The target is a cold shock protein from Pseudomonadota, a member of a family that binds single-stranded nucleic acids. The site is a face of beta strands with exposed aromatic side chains, bordered by charged loops.

Target sequence: MSMGTVKWFNATKGFGFIQPDDGGKDVFVHISAVERAGLGTLREGQKISYEIVADRRSGKSAADNLRSAG

The starting design is a helical minibinder of 88 residues: SAAERRERLKNIVMDAFHDLLVGATKEEQEALVKGDEKALDKLLKKAMKILKKRAKGFDPKEVKRLAKSILDSMRQSGFFAQFFDMLQ

A model of the two together, with the target as the first chain:
């Protein structure tokens, strides 16, 4: 489980970025993960907990298992 | 408000990048996924040409700083690989 702050998100474009609290690399988040979490959308500055999930076929990483922390 | 204005500019900048990336050739896509510096510089230059019109009314220095910041987020997050995968 990681904690971060939403840096930018656009529901029409369907993605955004999370800035990790630990100062790591920005993390990609797709709207499908937001929908799976039942959150509707994300807002800049929103505190969020997440996991980095890698797709084994592609090796690509994204935020998933989102929970609003605030 | 200043926050709303900044959010509008972020969306304008991302729209410009989005339009360019949707039109990228397979060669361009591969270069961006690999983090090729020439491809990244070219993408930024193309985005700034679009933003001269679309971000009219914003300070050009602010627009460039924000475009560079968003490009850095795309580079460090693995965004290009995820984005081009979604287009398939």
């Amino acid at each position: 489980m990681s904690m971060g702050t939403v840096k930018w998100f656009n529901a029409t474009k369907g993605f955004g970025f999370i800035q990790p609290d630990d100062g790591g690399k920005d993390v990609f988040v797709h709207i499908s993960a937001v929908e799976r979490a039942g959150l509707g959308t994300l807002r800049e500055g929103q505190k969020i907990s997440y996991e980095i999930v890698a797709d084994r076929r592609s090796g690509k990483s994204a935020a998933d298992n989102l929970r609003s922390a605030g | 408000s200043a926050a709303e204005r900044r959010e509008r500019l972020k969306n304008i900048v991302m729209d410009a990048f989005h339009d360019l990336l949707v039109g990228a050739t397979k060669e361009e896509q591969e270069a961006l996924v690999k983090g090729d510096e020439k491809a990244l510089d070219k993408l930024l230059k193309k985005a700034m040409k679009i933003l001269k019109k679309r971000a009219k009314g914003f300070d050009p220095k602010e627009v460039k700083r924000l475009a560079k910041s968003i490009l850095d987020s795309m580079r460090q997050s693995g965004f290009f690989a995820q984005f081009f995968d979604m287009l398939q």

Every structure and every effect on binding described here comes from computation, not experiment. Each variant is made from the baseline, meaning the best design so far, and compared with it. Replacements are always in the binder, and target residues are marked as such.

Is the Gln76Lys version a better binder than the baseline? Gln76, in helix 4, rests against target Lys25 and Asp26 and hydrogen-bonds to the latter's backbone. No, it is predicted to be a poorer binder. No reliable pose emerges, perhaps because the new positive charge is repelled by target Lys25.

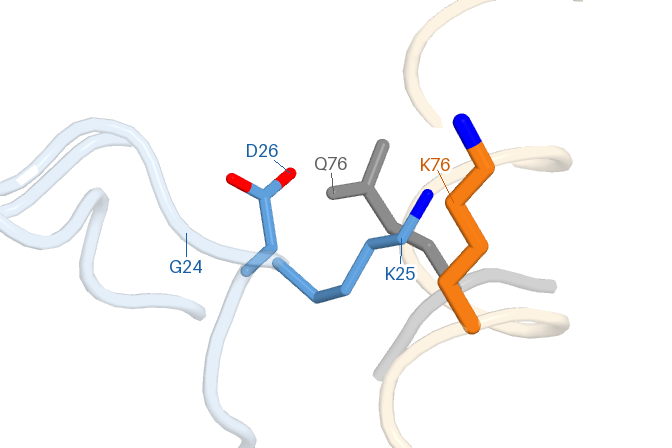
Gln76Lys is shown with the old side chain gray, the new one orange, and target Gly24, Lys25 and Asp26 blue. Dashes in these pictures mark polar contacts in a single prediction; only those that persist from model to model count as bonds in the text.

Does Glu7Gln improve predicted binding? Glu7, in helix 1, lies near another negative side chain, target Glu44. Yes, an improvement is predicted, and this variant becomes the baseline. Gln7 only grazes target Trp8, Phe9 and Glu44, so the gain probably comes from removing repulsion while keeping a polar side chain of similar size.

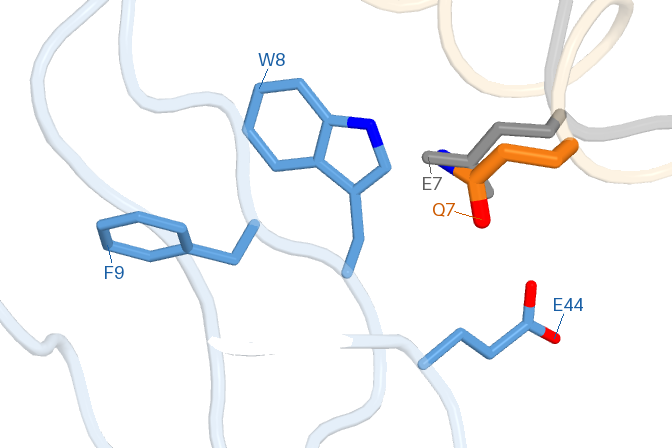
Glu7Gln is shown beside target Trp8, Phe9 and Glu44.

Would Phe79Trp+Asp85Gln be predicted to bind more weakly than the baseline, or more strongly? In helix 5, Phe79 nestles among target Phe15, Phe17 and Phe28, while Asp85 has no steady partner. Much more weakly, the prediction says. The binder cannot be placed with confidence. Tryptophan may crowd the aromatic cluster, although this pair alone cannot show which replacement is responsible.

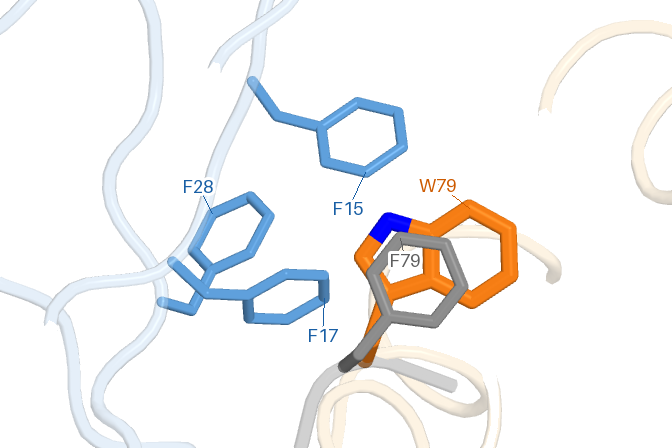
Phe79Trp is shown among target Phe15, Phe17 and Phe28.

Is the Ser73Trp version a better binder? Ser73, in helix 4, hydrogen-bonds to target Lys7 and Asp26 and lies against target Phe17. No, it is predicted to be far poorer, with no dependable pose. A large ring probably cannot fit where the small hydroxyl sits, nor reproduce its hydrogen bonds.

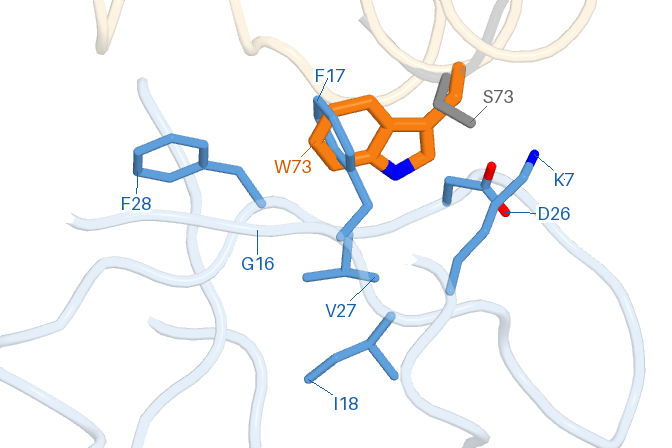
Ser73Trp is laid onto the baseline pose near target Lys7, Phe17, Asp26 and Phe28.

Does Phe79Arg+Phe83Arg represent an improvement? Phe79 meets the target's phenylalanine cluster, whereas Phe83, a helical turn away, only brushes target Phe15. No, a large regression is predicted, and the binding arrangement becomes uncertain. Taking charged groups out of water to bury them against aromatic rings probably costs too much, though the two effects are not separated.

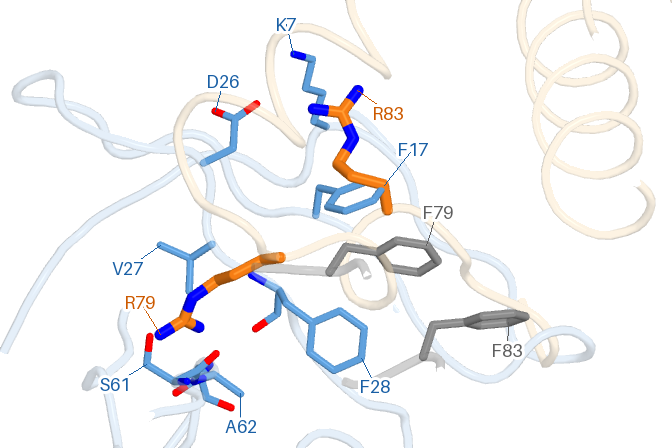
Phe79Arg+Phe83Arg is laid onto the baseline pose near target Phe17, Asp26 and Phe28.

Would Ala81Trp+Phe83Asp weaken modelled binding or strengthen it? In helix 5, Ala81 touches target Lys60, and Phe83 skims target Phe15. Weaker binding is expected. The pose shifts, putting Trp81 on target Phe15 and Asp83 in a salt bridge with target Lys60. Binder Gly78 and Leu87 gain contacts, but Asn11 loses its hydrogen bond to target Trp8, and Ser77 leaves target Val27 and Phe28. The gains apparently fail to repay the losses.

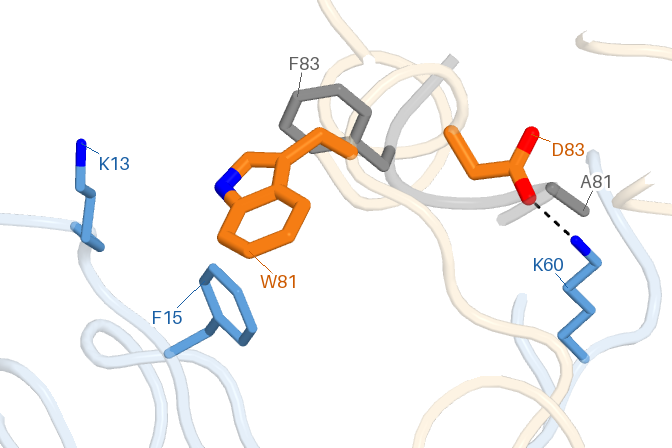
Ala81Trp+Phe83Asp is shown near target Lys13, Phe15 and Lys60, with the old binder laid onto the new pose.

Does Ser73Asn make a better binder? The serine it replaces links target Lys7 and Asp26, next to target Phe17. No, the computed result is a far poorer binder with no trustworthy pose. Asparagine can form hydrogen bonds, yet it fails as tryptophan does, suggesting that this position needs serine's size and geometry as well as polarity.

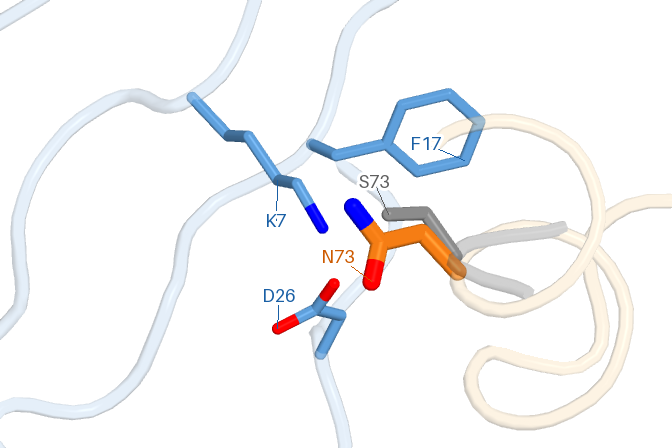
Ser73Asn is laid onto the baseline pose beside target Lys7, Phe17 and Asp26.

Does Phe79Trp on its own improve predicted binding? The original ring contacts target Phe15, Phe17 and Phe28. No, the modelled regression is large, and no convincing pose is found. This replacement is therefore enough to do the damage without Asp85Gln. The cluster seems to select for ring size and shape, so one aromatic residue cannot simply stand in for another.

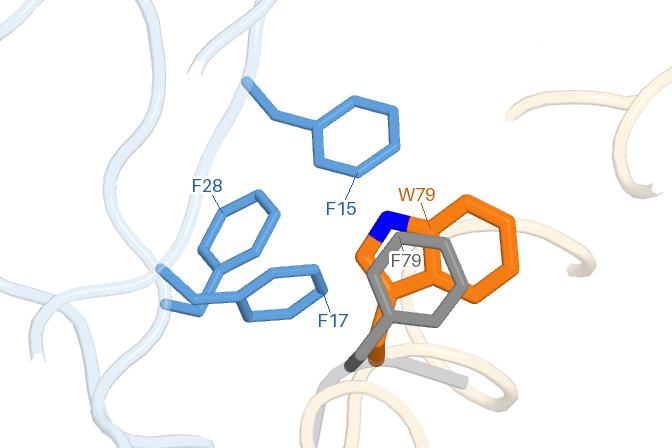
Phe79Trp is drawn with target Phe15, Phe17 and Phe28.

Would Ala81Asp be expected to bind more weakly or more strongly? Ala81 sits against target Lys60. Probably neither, as predicted binding is roughly equal, and alanine stays. Asp81 still touches the lysine but forms no salt bridge, a reminder that neighboring opposite charges do not guarantee a gain.

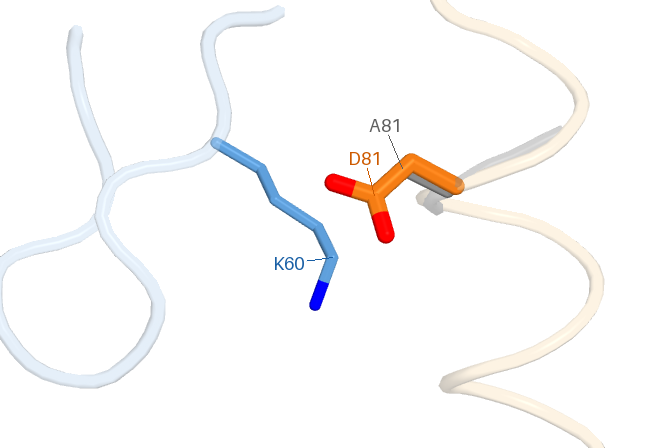
Ala81Asp is shown next to target Lys60.

Is the Lys10Ile version a better binder? Lys10, in helix 1, lies on target Trp8, forms a salt bridge with target Glu44 and hydrogen-bonds to the backbone of target Lys7. Yes, it is predicted to be far better, and it becomes the baseline. Ile10 packs against target Trp8 and Glu44, and binder Gln7 and Asn11 gain hydrogen bonds to target Phe9 and Asn10, respectively. Lysine's polar bonds disappear, along with some neighboring contacts, including the salt bridge from binder Asp15 to target Lys13. A branched hydrocarbon probably covers the tryptophan well enough to outweigh these water-exposed interactions.

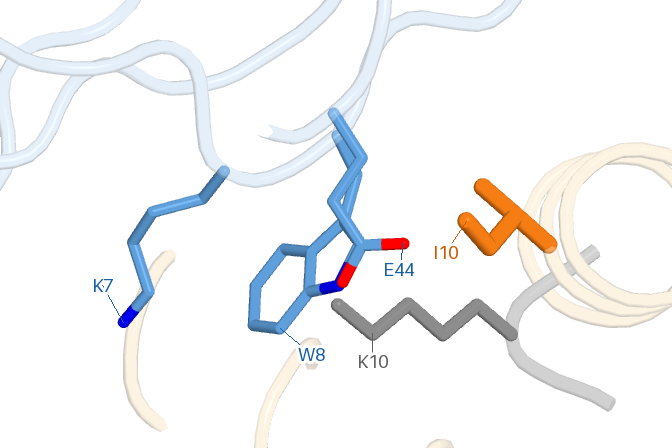
Lys10Ile is shown with target Lys7, Trp8 and Glu44.

Does Ser69Ala+Asp85Ala represent an improvement? Ser69, in helix 4, touches target Trp8, while Asp85 now hydrogen-bonds with target Arg57 and Ser58 but lies near the like charge of target Asp55. No, predicted binding is neither better nor worse, and the baseline stands. Ala69 still meets target Trp8, and Ala85 rests on target Arg57. Lost hydrogen bonds may offset the relief from repulsion.

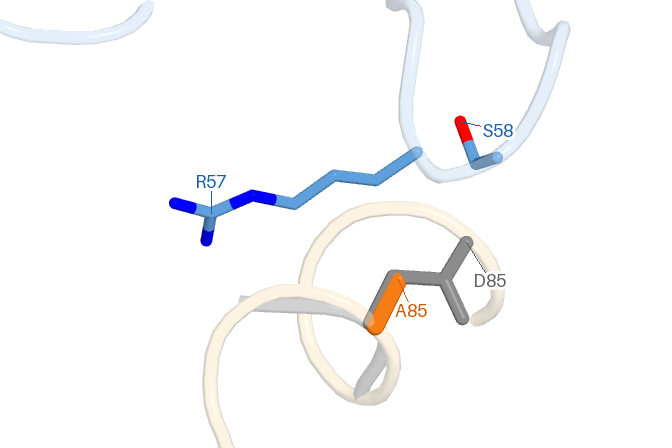
Asp85Ala is shown beside target Arg57 and Ser58.

Would Gln7Arg weaken computed binding or strengthen it? Gln7 hydrogen-bonds to the backbone of target Phe9. Weaker binding is the prediction. Arg7 presses against target Arg43, and binder Ile10 loses contact with target Glu44. With target charges of both signs nearby, a neutral side chain seems to suit this spot better than either glutamate or arginine.

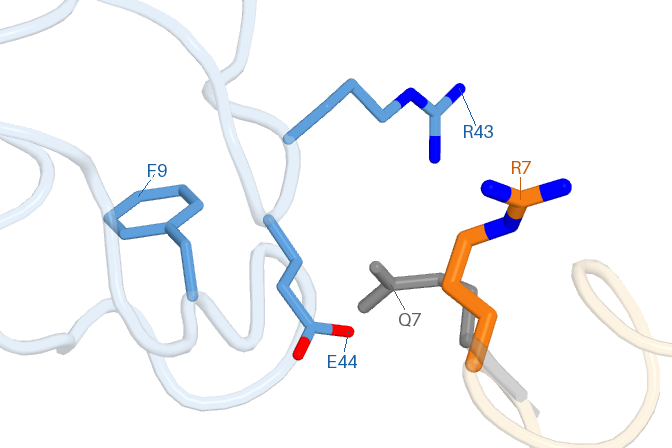
Gln7Arg is shown near target Phe9, Arg43 and Glu44.

Is the Gln82Ile+Asp85Ala version a better binder? Gln82, in helix 5, touches target Phe28 and Lys60 and hydrogen-bonds to the backbone of target Ser61. Asp85 bonds to target Arg57 and Ser58, close to target Asp55. Yes, it is predicted to be better, and both replacements enter the baseline. Ile82 fits against target Phe28, Asp55 and Lys60, and Ala85 against target Arg57, although binder Ser77 loses target Phe28. The earlier neutral pair containing Asp85Ala suggests that isoleucine's nonpolar packing helps, but neither replacement is tested alone.

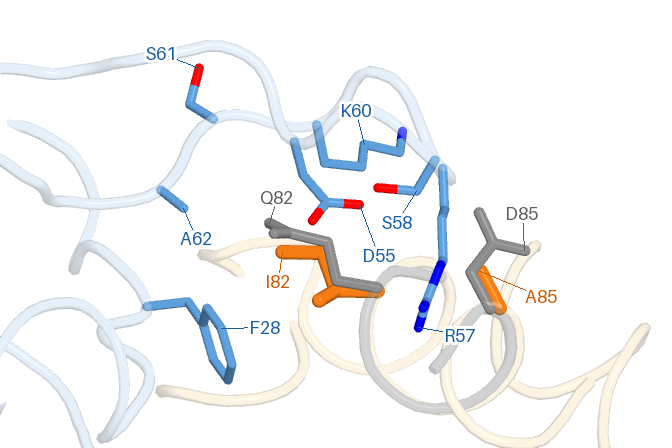
Gln82Ile+Asp85Ala is shown with target Phe28, Asp55, Arg57, Ser58, Lys60 and Ser61.

Does Ala85Gly improve predicted binding? Ala85 leans on target Arg57. No, computed binding is essentially unchanged, so alanine is kept. Gly85 hydrogen-bonds to the same arginine through its backbone, which may compensate for the missing methyl group.

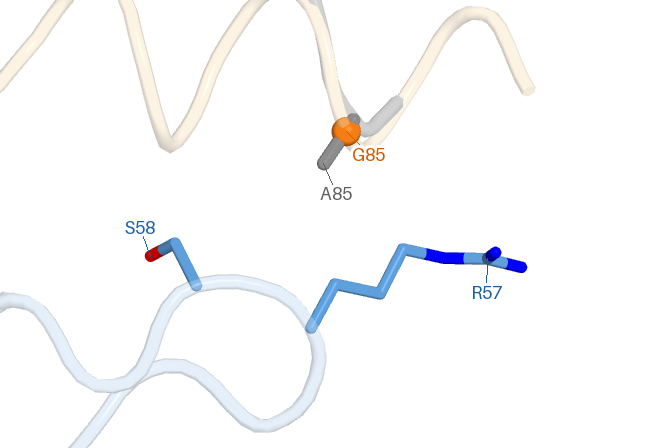
Ala85Gly is shown beside target Arg57 and Ser58.

Would Gln7Ile+Met14Val be expected to bind more weakly or more strongly? In helix 1, Gln7 bonds to the backbone of target Phe9, and Met14 reaches target Phe9, Asn10 and Phe15. Much more weakly, by prediction. Ile7 finds no lasting partner, while Val14 touches target Trp8, Asn10, Lys13 and Phe15. In helix 4, Leu66 and Ser69 lose target Trp8, and Ser77 loses target Val27. Losing a hydrogen bond and shortening a flexible side chain may together disturb how both helices sit.

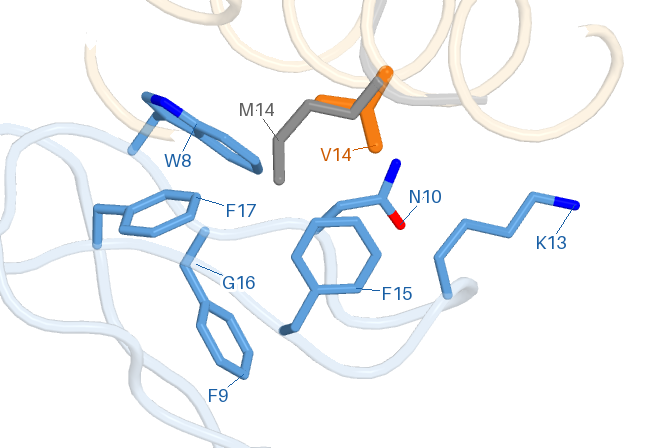
Met14Val is shown among target Trp8, Phe9, Asn10, Lys13 and Phe15.

Is the His18Tyr version a better binder? His18, in helix 1, rests on target Lys13. No, the two are predicted to be on par, and histidine stays. Tyr18 keeps that contact, while the lysine's salt bridge passes from binder Asp19 to Asp15, and binder Ser73 picks up target Trp8. Either ring seems an adequate surface for the lysine.

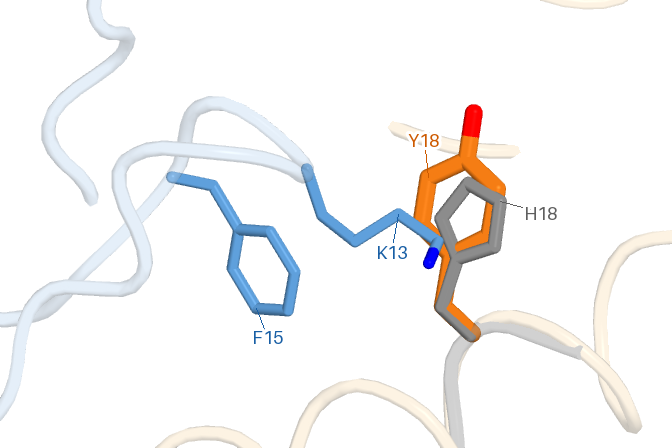
His18Tyr is shown near target Lys13 and Phe15.

Does His18Asp+Ser73Val represent an improvement? His18 touches target Lys13, and Ser73 hydrogen-bonds to target Lys7 and Asp26. No, a large regression is computed, leaving the pose unresolved. Valine is bulkier than serine and lacks its hydroxyl, which fits the other losses at position 73, but removing the ring at position 18 may also contribute.

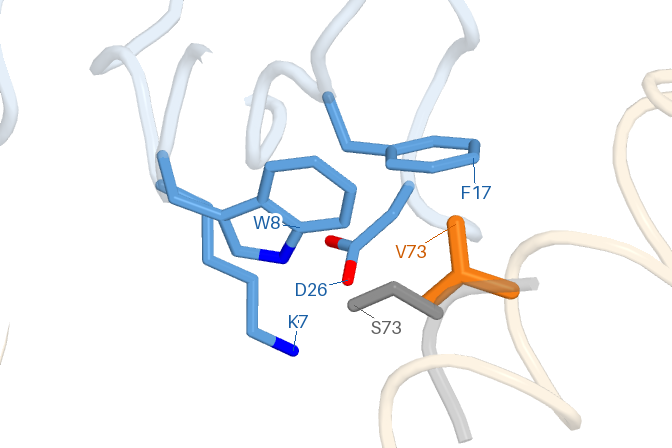
Ser73Val is shown with target Lys7, Trp8, Phe17 and Asp26.

Would His18Phe+Gln76Glu weaken predicted binding or strengthen it? His18 lies on target Lys13, and Gln76 on target Lys25 and Asp26. Probably neither, since modelled binding is roughly equal, and the pair is not kept. Phe18 touches target Lys13 and Phe15, and Glu76 preserves glutamine's packing and backbone hydrogen bond. Attraction to target Lys25 may balance repulsion from target Asp26, or the two replacements may offset each other.

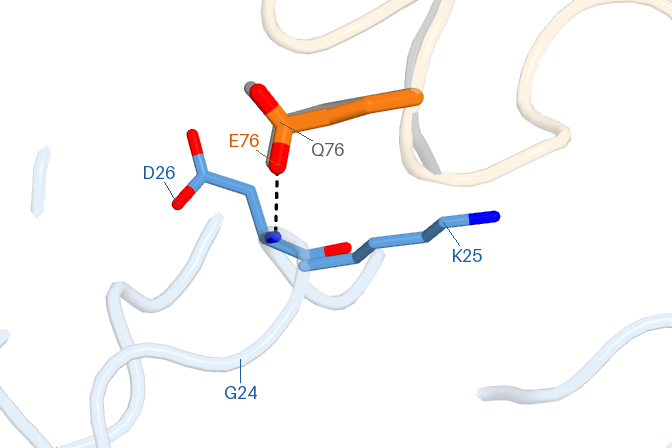
Gln76Glu is shown beside target Gly24, Lys25 and Asp26.

Is the Met74Ala version a better binder? Met74, in helix 4, lies across target Phe15 and Phe17. No, it is expected to be on par with the baseline, which keeps methionine. Ala74 retains only target Phe17, and binder Ala85 gains a contact with target Ser58. The contacts do not clearly explain why so much side chain is dispensable.

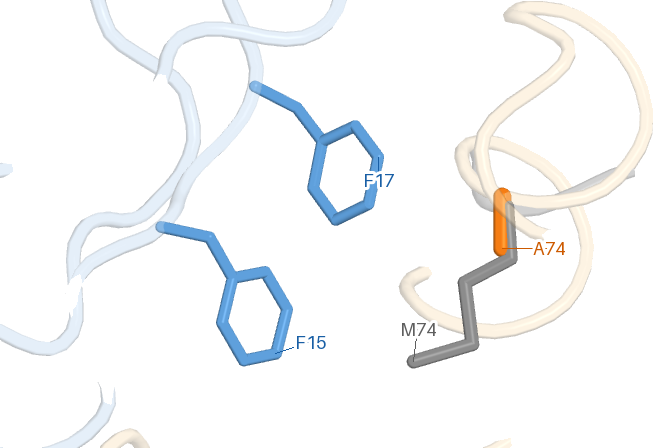
Met74Ala is shown against target Phe15 and Phe17.

The best design overall carries Glu7Gln+Lys10Ile+Gln82Ile+Asp85Ala. It has a confidently modelled interface and is predicted to bind far better than the start.

Its sequence is: SAAERRQRLINIVMDAFHDLLVGATKEEQEALVKGDEKALDKLLKKAMKILKKRAKGFDPKEVKRLAKSILDSMRQSGFFAIFFAMLQ

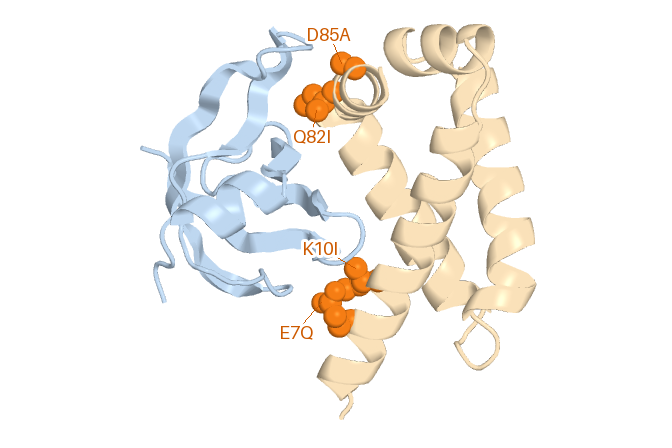
The final complex shows the target in pale blue and the binder in pale orange, with side chains that differ from the start as orange spheres.

For this target, the predictions favor a binder that covers the aromatic face with closely fitting nonpolar side chains: Ile10 on target Trp8, Phe79 among target Phe15, Phe17 and Phe28, and Ile82 beside target Phe28, accompanied by Ala85. They also favor precise polar contacts, with small Ser73 linking target Lys7 and Asp26, and Gln7 and Gln76 reaching the target's backbone.

There appears to be more freedom at binder position 18, which accepts other rings, at 74 and 85, which accept small residues, and at 81, which accepts aspartate. The predictions argue against enlarging Ser73 or Phe79, placing charges on the phenylalanine cluster, putting either charge at position 7 or lysine at 76, and combining Gln7Ile with Met14Val.